# Reshaping a nanobody against a HIRAN domain-containing protein

The nanobody covered a largely helical patch on a HIRAN domain-containing protein from Atopobiaceae, where prolines, tyrosines and a leucine lay among acidic side chains, bordered by strands and loops. All structures and binding outcomes described here were computed, and none was measured.

Target sequence: MYSPTKLVDSFVISGLPYYDAPLIFDQLKLGSDLTIVPERDNPYDPEALALYSNNNKLGFIPKESNSLWSTLLFYGHQNIITCKITQLSDHHGHLLVKAGLYVIDAR

Starting nanobody: QLQLVESGGGLVQAGGSMRLSCAASRNVPLFKGGWHRQAPGKQRELVAKIEDTTGDYADSVKGRFTISRDNTKNTVYLQMNSLKVEDTAVYYCAAVDILDRRVYWGQGTQVTVSS

Co-folded model of the target and the binder:
């Protein structure tokens, strides 16, 4: 039995050129799931949420968007949250990956 | 402009070992790099990546392949042990230049593993 999911937040992944995305961009696909990994020991942002495609770090959920999601994950609610790639573009070497956060609608 | 040149490919029997080299035209400080491979009829796949001194590997090669770097020679290596026929592919090195935020690719080197 599937519960429907609803798109709750959408964002451009932060920090893309500094992590693994340039190495594996041609392997990324629309609709692919991303893994959200809290970095609670991050010295710049204890609410930082890293995003992975398999074992490749793509970057972060933007800081201005991460507080709600970091809180939900801290209290163990990862099973109601899905992150998926919603847009891919490479404009003259400038990579863009947008992602969406989806939540189970149990109402 | 960064230029990458692979070398060390060739023919090897299954169970054998081979070391690929990827020479960079200049020092690439604190770079991310990797080795990809493309078998006939398949999509190119990341096989190993290195950031600074830490390597990470695709499941299909864990325990058999080792990526390493020698900064004095501007070279990244891929040591391939216990080679299998399914490892046959063109191997490409790639490196990210963090100053211009671009990925650079080598032209590839053929690795053929015969039974």
């Amino acid at each position: 039995m599937y519960s429907p999911t609803k798109l709750v937040d959408s964002f451009v992944i932060s920090g893309l050129p500094y992590y693994d995305a340039p190495l594996i961009f041609d392997q990324l696909k629309l609709g692919s799931d991303l893994t959200i990994v809290p970095e609670r020991d991050n010295p710049y942002d204890p609410e930082a949420l890293a995003l992975y495609s398999n074992n490749n770090k793509l970057g972060f959920i933007p800081k201005e968007s991460n507080s709600l999601w970091s809180t939900l994950l801290f209290y163990g609610h990862q099973n109601i949250i899905t992150c998926k790639i919603t847009q891919l573009s490479d404009h003259h070497g400038h990579l863009l990956v947008k992602a969406g956060l989806y939540v189970i609608d149990a109402r | 402009q960064l230029q990458l040149v692979e070398s060390g490919g060739g023919l090897v029997q299954a169970g054998g070992s081979m070391r690929l080299s990827c020479a960079a035209s200049r020092n690439v400080p604190l770079f991310k790099g990797g080795w990809h491979r493309q078998a006939p009829g398949k999509q190119r796949e990341l096989v190993a990546k290195i950031e600074d001194t830490t390597g990470d590997y695709a499941d299909s090669v864990k325990g058999r392949f080792t990526i390493s770097r020698d900064n004095t020679k501007n070279t990244v290596y891929l040591q391939m042990n216990s080679l299998k026929v399914e490892d046959t592919a063109v191997y490409y090195c790639a490196a990210v230049d963090i100053l211009d935020r671009r990925v650079y690719w080598g032209q590839g080197t053929q690795v053929t593993v015969s039974s």

Numbering runs sequentially along each chain and follows no antibody scheme. At the outset, the binder's CDR3 loop lay against target P17, Y18, P22 and L23, while lysines from CDR1 and CDR2 paired with target D20. Each candidate was made from the parent, meaning the best design so far, and every mutation was in the binder.

## The helical patch and its rim

The first candidate carried V96D, replacing a CDR3 valine that rested on target P22 and L23. The prediction flagged a possible affinity loss, and the parent stayed. No reliable pose emerged. Aspartate probably suited this nonpolar spot poorly, since burying a charge without a partner is costly.

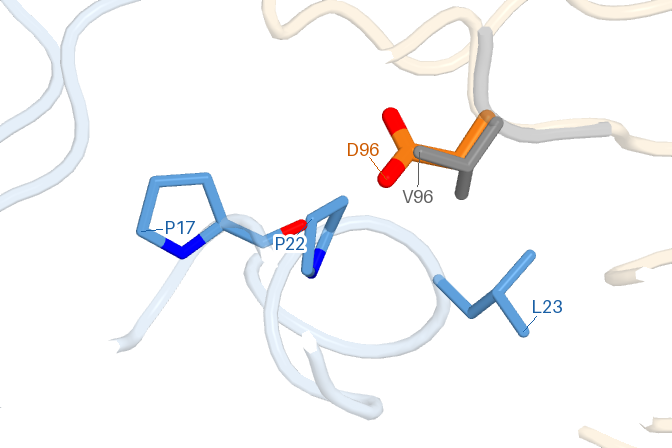
V96D laid onto the parent's pose, with the old side chain gray, the new one orange and target P17, P22 and L23 blue. Throughout, dashed lines are the polar contacts of just the one model drawn; the text goes by what most predictions agree on, which may be fewer bonds.

D56Y changed a CDR2 aspartate that only grazed target N55. In the model it seemed to hurt binding, and it was dropped. The candidate could not be placed with confidence, and so faint an original contact did not explain the loss.

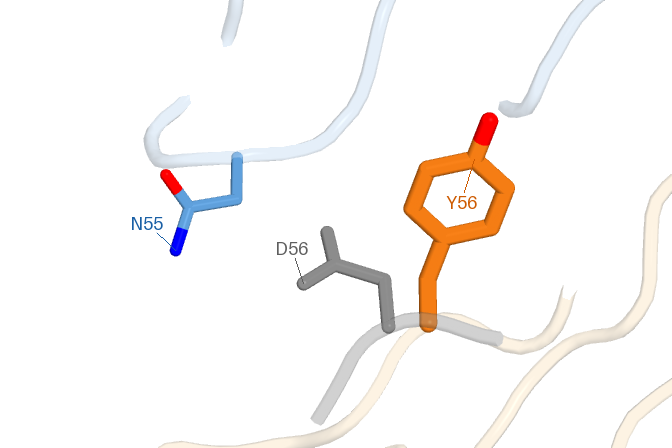
D56Y beside target N55.

K32Y, K49S and Y57L came together. In CDR1, K32 touched target Y19 and L23 and formed a salt bridge with D20. In CDR2, K49 also paired with target D20 and hydrogen-bonded to N56 and the N55 backbone, while Y57 brushed target N55. Where these mutations were made, predicted affinity slipped, so the parent stood. The pose was uncertain, but removing both positive partners of target D20 was a plausible cause.

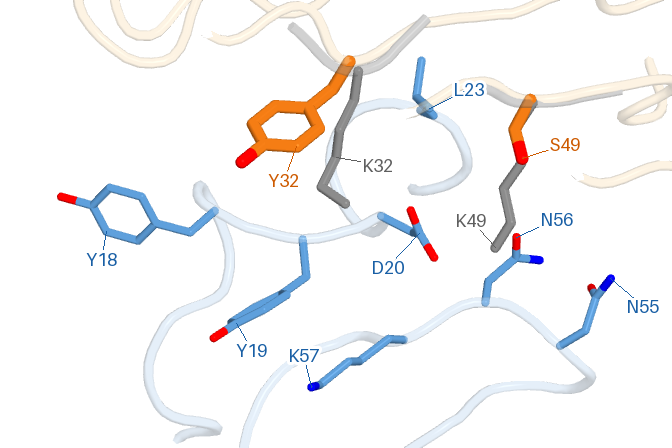
K32Y and K49S laid onto the parent's pose, with target Y18, Y19, D20, L23 and N55 to K57.

## Around target P17 and Y18

In CDR3, I98R changed a residue with no lasting target contact, and R101L replaced an arginine that lay on target P17 and Y18 and hydrogen-bonded to the latter. According to the prediction, the pair made the binder better at holding the target, and this became the parent. L101 kept the packing without the hydrogen bond, and R98 stayed free. Binder F31 now met target Y18, and binder H36 bonded to target Q27. Leucine may have suited the two rings better, though neither mutation was tested alone.

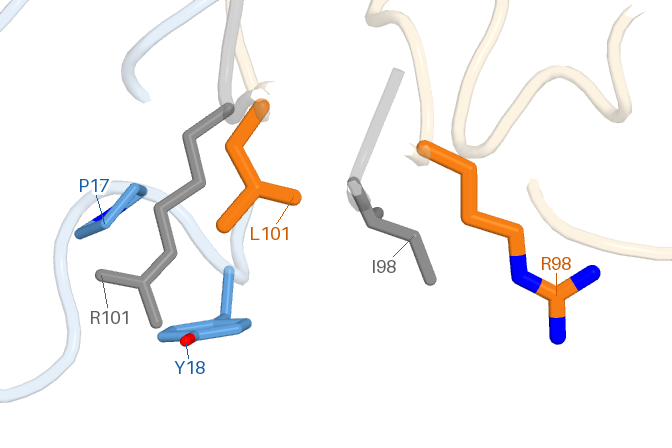
R101L and I98R with target P17 and Y18.

The next candidate combined F31D, L101V and R102S. Binder F31, in CDR1, touched target Y18, L101 covered target P17 and Y18, and R102 hydrogen-bonded to the backbone of target H92. Given these mutations, computed binding dropped sharply, and they were discarded. No dependable pose remained, perhaps because the target's rings had lost nonpolar cover.

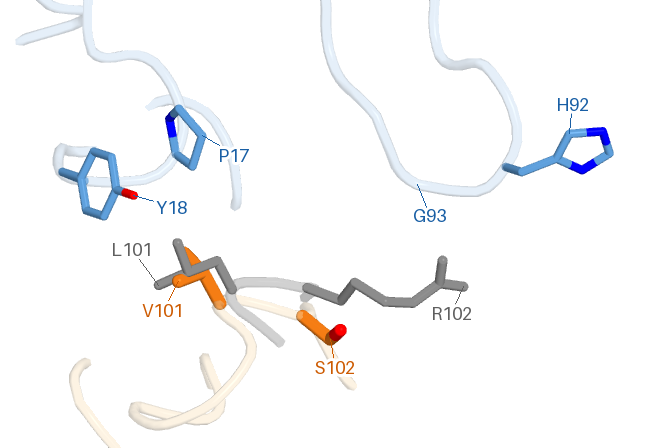
L101V and R102S with target P17, Y18, H92 and G93.

G33A added a methyl group to a CDR1 position just within reach of target L23. Under G33A, predicted affinity went up, and the alanine was carried forward. Its contact remained marginal, and binder R102 lost its bond to target H92, so the contacts did not explain the gain. Alanine may have steadied the loop by restricting its backbone.

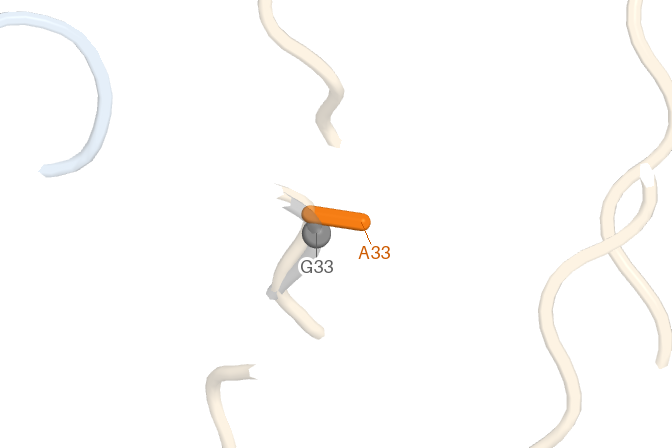
G33A, with no target residue close enough to draw.

F31T and L101D replaced two side chains resting on target Y18, the leucine also meeting P17. The pair was flagged for a possible large loss of predicted affinity and was set aside. Neither new residue held a steady contact, suggesting that short polar or charged groups were poor partners for these rings.

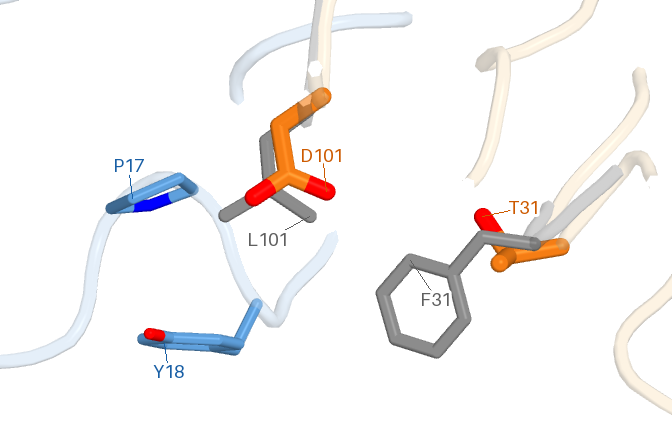
L101D and F31T with target P17 and Y18.

## Target P22, L23 and the flanking surface

F31I, K32I and V103L were introduced together. Binder F31 lay on target Y18, K32 touched target Y19 and paired with D20, and V103 in CDR3 met target P22. In the model the combination seemed to help binding, and it became the parent. I31 kept target Y18, I32 settled on target L23, and L103 reached target P22 and L95 while forming a backbone hydrogen bond with G93. Binder H36, L46 and K49 also closed on target L23, although K49 lost its packing on target D20 and its bonds to N55 and N56. Broader nonpolar packing apparently outweighed the polar losses.

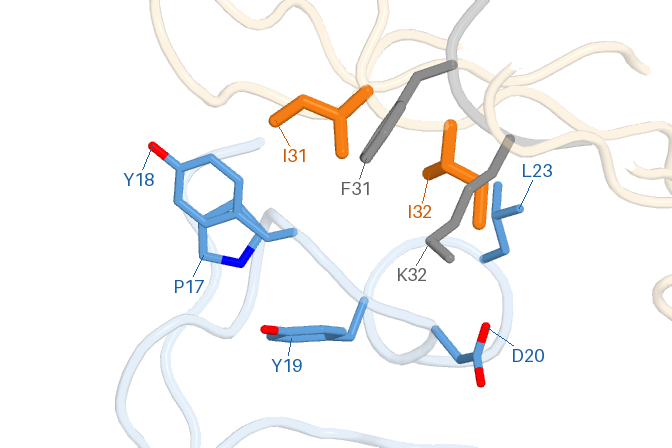
K32I and F31I with target P17, Y18, Y19, D20 and L23.

A94F enlarged a residue at the base of CDR3 that scarcely reached target L23. With this mutation, modelled affinity fell steeply, and alanine stayed. F94 did press on target L23, and binder I31 gained target P17, but binder K49 lost its salt bridge to target D20. The ring probably shifted the interface at the expense of that charge pair.

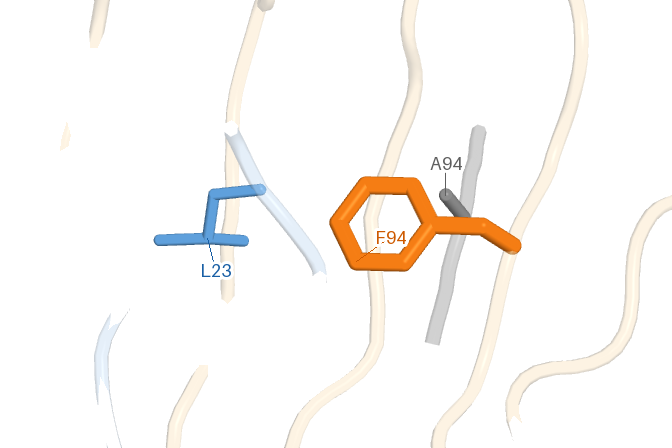
A94F beside target L23.

I31P, R98G and L101G all bordered target Y18: I31 leaned on it, R98 skimmed it, and L101 covered it along with target P17. The prediction made this candidate worse at holding the target, and it was not kept. P31 still met target Y18, the G98 backbone bonded to it, and binder V96 gained target P17, but G101 made only glancing contacts. Lost leucine packing or a floppier CDR3 could have been responsible.

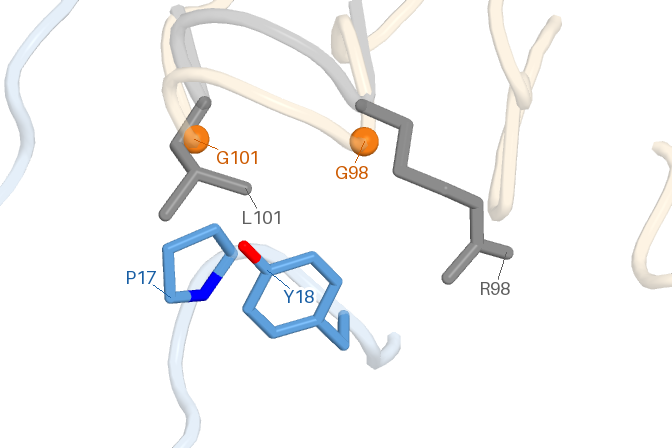
L101G and R98G with target P17 and Y18.

## CDR3 and the target's H92 loop

I32V shortened a side chain lying on target L23, while R102W replaced an arginine that ran along target H92, G93 and H94 and bonded to the H92 backbone. Predicted binding dropped with this pair, leaving the parent in place. V32 touched target Y18 and L23, and W102 kept target G93 and H94 but lost H92. That loss may have mattered, though the valine's share was unresolved.

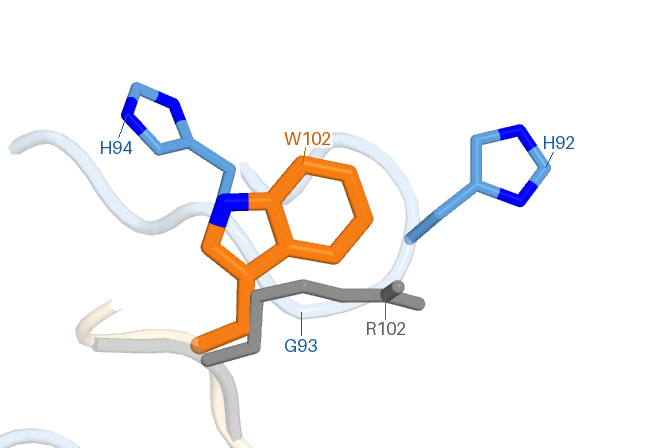
R102W with target H92, G93 and H94.

K49Q, L101S and R102S spanned the interface. K49 paired with target D20 and touched L23, L101 covered target P17 and Y18, and R102 followed the target's H92 loop. Under these mutations, expected affinity went far down, and none was retained. The model found no trustworthy pose, plausibly because several anchors had been removed at once.

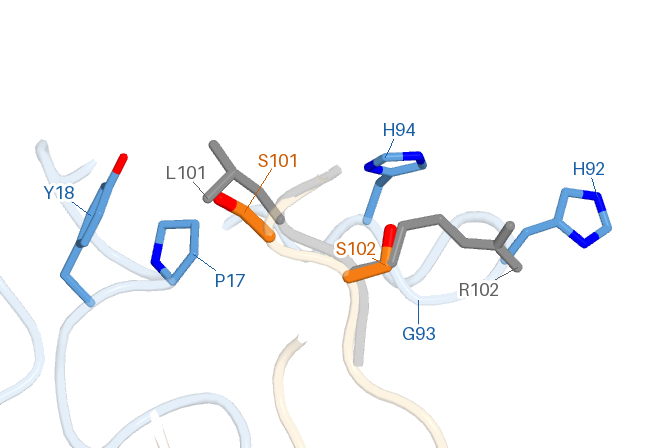
L101S and R102S laid onto the parent's pose, with target P17, Y18, H92, G93 and H94.

D97A and L99D moved a negative charge along CDR3, between positions with no steady hold on the target. The prediction flagged a possible affinity gain, and both passed into the parent. Neither new residue made a lasting contact, so the interface offered no explanation. An effect on loop shape was one possibility.

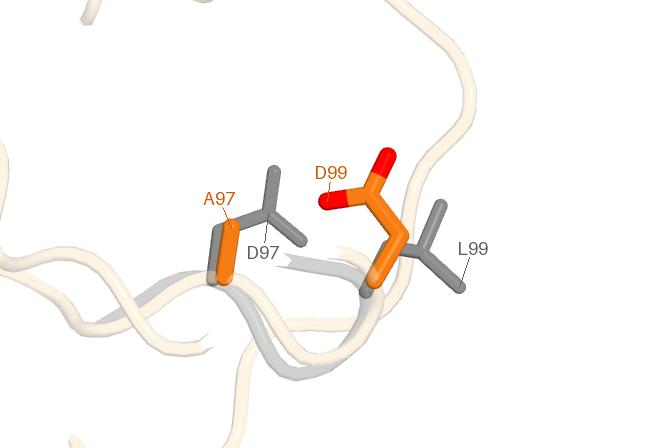
D97A and L99D, with no target residue near enough to show.

## Target D20 and its nonpolar neighbors

E51R reversed the charge of a CDR2 residue that grazed target Y18, and A97V altered a position without steady contact. In the model the pair seemed not to matter for binding, so the parent was unchanged. R51 lay against target Y19 and formed a salt bridge with D20, while binder L46 left target L23. The gains and losses may have cancelled.

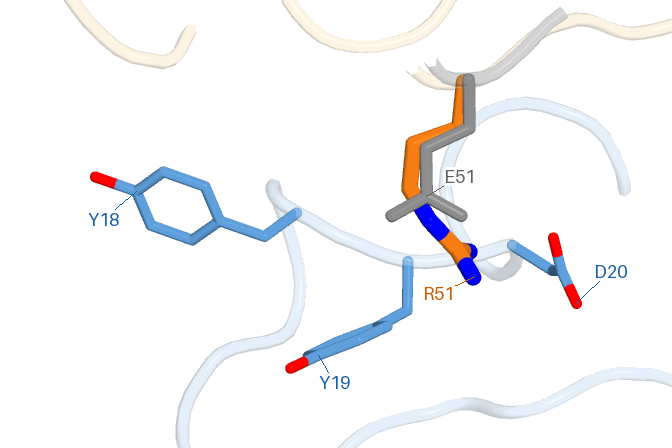
E51R with target Y18, Y19 and D20.

K49H replaced the lysine that paired with target D20 and touched L23, and D100H changed a CDR3 residue at the fringe of target H94. Where both were made, computed affinity fell a long way, and the parent remained. H49 still touched target L23 but offered D20 only a hydrogen bond, while H100 stayed peripheral. Histidine is mostly uncharged at neutral pH, so the missing salt bridge was a likely contributor.

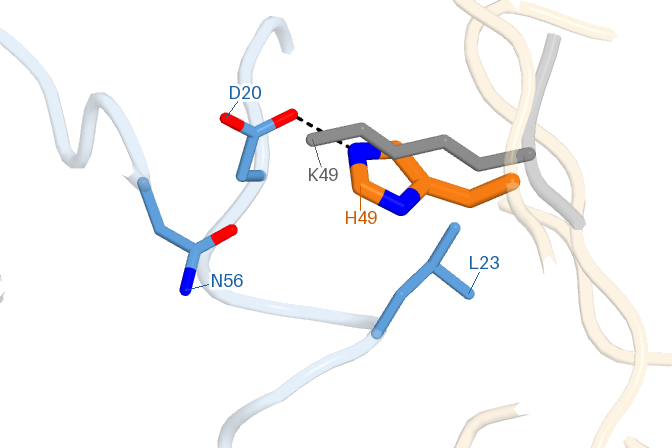
K49H with target D20, L23 and N56.

A94M, L101W and L103M all fell in CDR3. A94 brushed target L23, L101 covered target P17 and Y18, and L103 met target P22 and L95 and bonded to the G93 backbone. According to the prediction, the binder became much worse at holding the target, and the set was rejected. The old contacts survived, and M94 lay against target P22 and L23, but binder E51 now sat near the like charge of target D20. Crowding and repulsion may both have contributed.

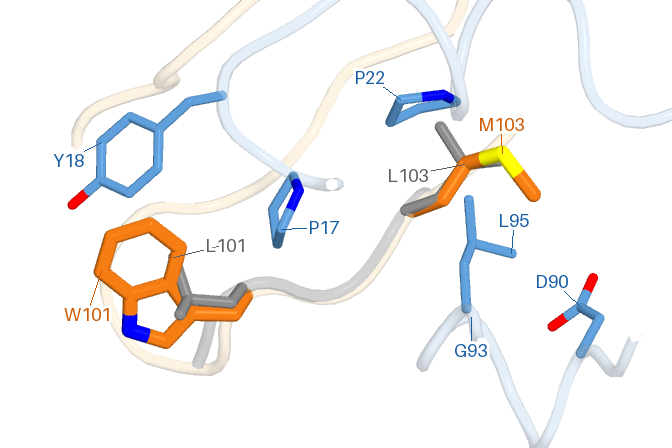
L103M and L101W with target P17, Y18, P22, D90, G93 and L95.

E51R returned alongside G55T and A94G. Binder E51 and A94 lightly touched target Y18 and L23, respectively, and G55 in CDR2 had no stable contact. Given these mutations, predicted binding rose, and the candidate became the parent. R51 again engaged target Y19 and D20, T55 stayed free, and G94 remained marginal. Binder I32 gained target D20 and P22, and framework W105 took over packing on target L23 from binder H36 and L46. Glycine may have made room for this rearrangement, but no mutation was isolated.

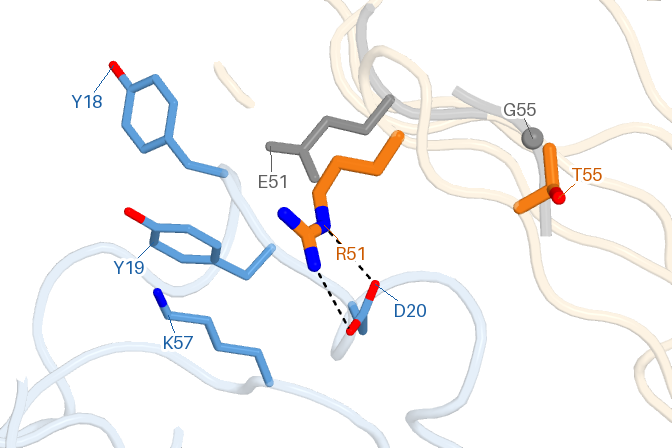
E51R and G55T with target Y18, Y19, D20 and K57.

I32W and R102I replaced the isoleucine lying on target D20, P22 and L23 and the arginine along the target's H92 loop. Under this pair, modelled affinity went down steeply, and neither was kept. W32 retained target P22 and L23 and bonded to the Y19 backbone, but I102 lost target H92. Binder K49 also lost target N56, and binder R51 left target Y19. The bulky ring may have displaced its neighbors, compounding the loss at the loop.

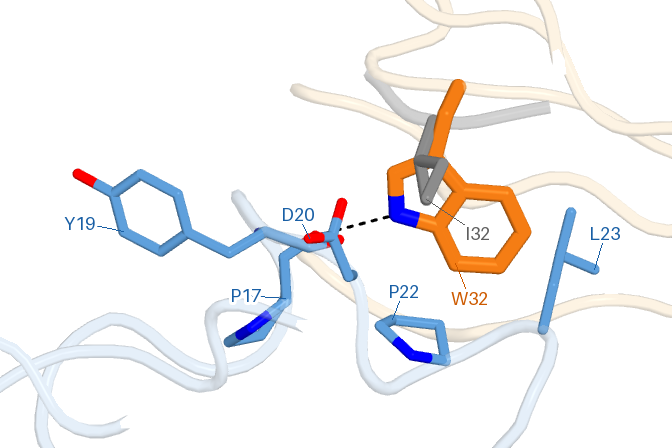
I32W with target P17, Y19, D20, P22 and L23.

L103Y changed a leucine that rested on target P22 and G93 and shared a backbone hydrogen bond with the latter. The prediction flagged a possible large affinity loss, and leucine stayed. Y103 kept that bond and touched target P22 and L23. Binder H36 and L46 returned to target L23, but binder I32 lost target D20 and P22, suggesting that tyrosine was too large to preserve the parent's fit.

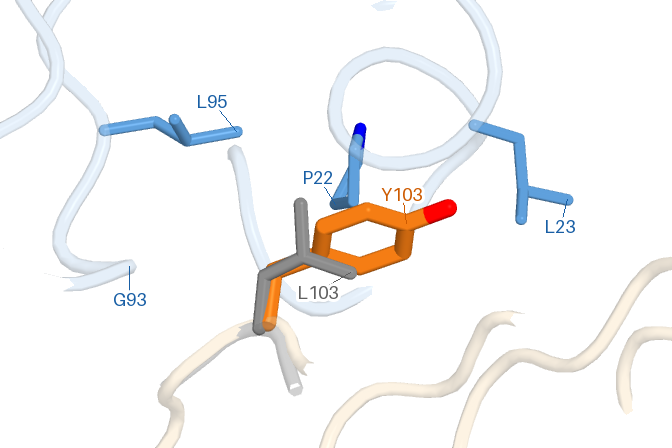
L103Y with target P22, L23, G93 and L95.

## The interface as a whole

The best design was the parent formed by E51R, G55T and A94G, which also carried F31I, K32I, G33A, D97A, I98R, L99D, R101L and V103L. It had a confidently modelled interface and was predicted to bind far better than the starting nanobody.

Final sequence: QLQLVESGGGLVQAGGSMRLSCAASRNVPLIIAGWHRQAPGKQRELVAKIRDTTTDYADSVKGRFTISRDNTKNTVYLQMNSLKVEDTAVYYCGAVARDDLRLYWGQGTQVTVSS

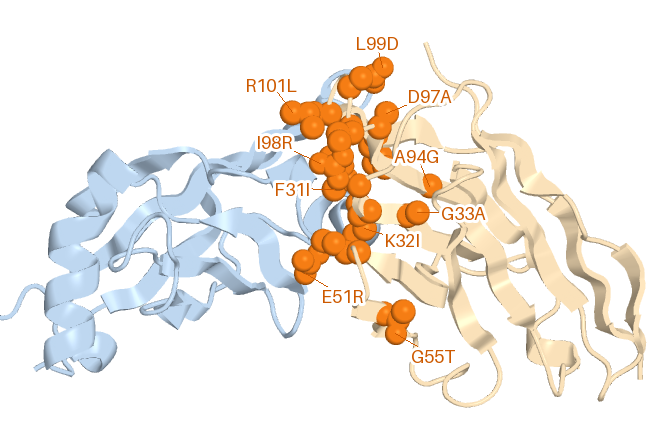
The final complex, with the target pale blue, the binder pale orange and side chains that differ from the start as orange spheres.

The predictions favored medium-sized aliphatic side chains over the target's nonpolar patch: binder I31 on target Y18, L101 on target P17 and Y18, and I32, V96 and L103 around target P22. Binder I32 and W105 covered target L23, whose backbone bonded to binder H36. Around this core, they favored positive charge facing target D20, from binder K49 and R51, along with binder R102 against the target's H92 loop and a backbone bond from binder L103 to target G93. Small residues suited binder positions 33 and 94.

They disfavored acidic residues at binder positions 31, 96 and 101, shrinking L101, giving up K49 or R102, and aromatic bulk at 32, 94, 101 or 103, even when it added contacts. Single mutations supported the preferences at 33, 94, 96 and 103, while the others were inferred from combinations.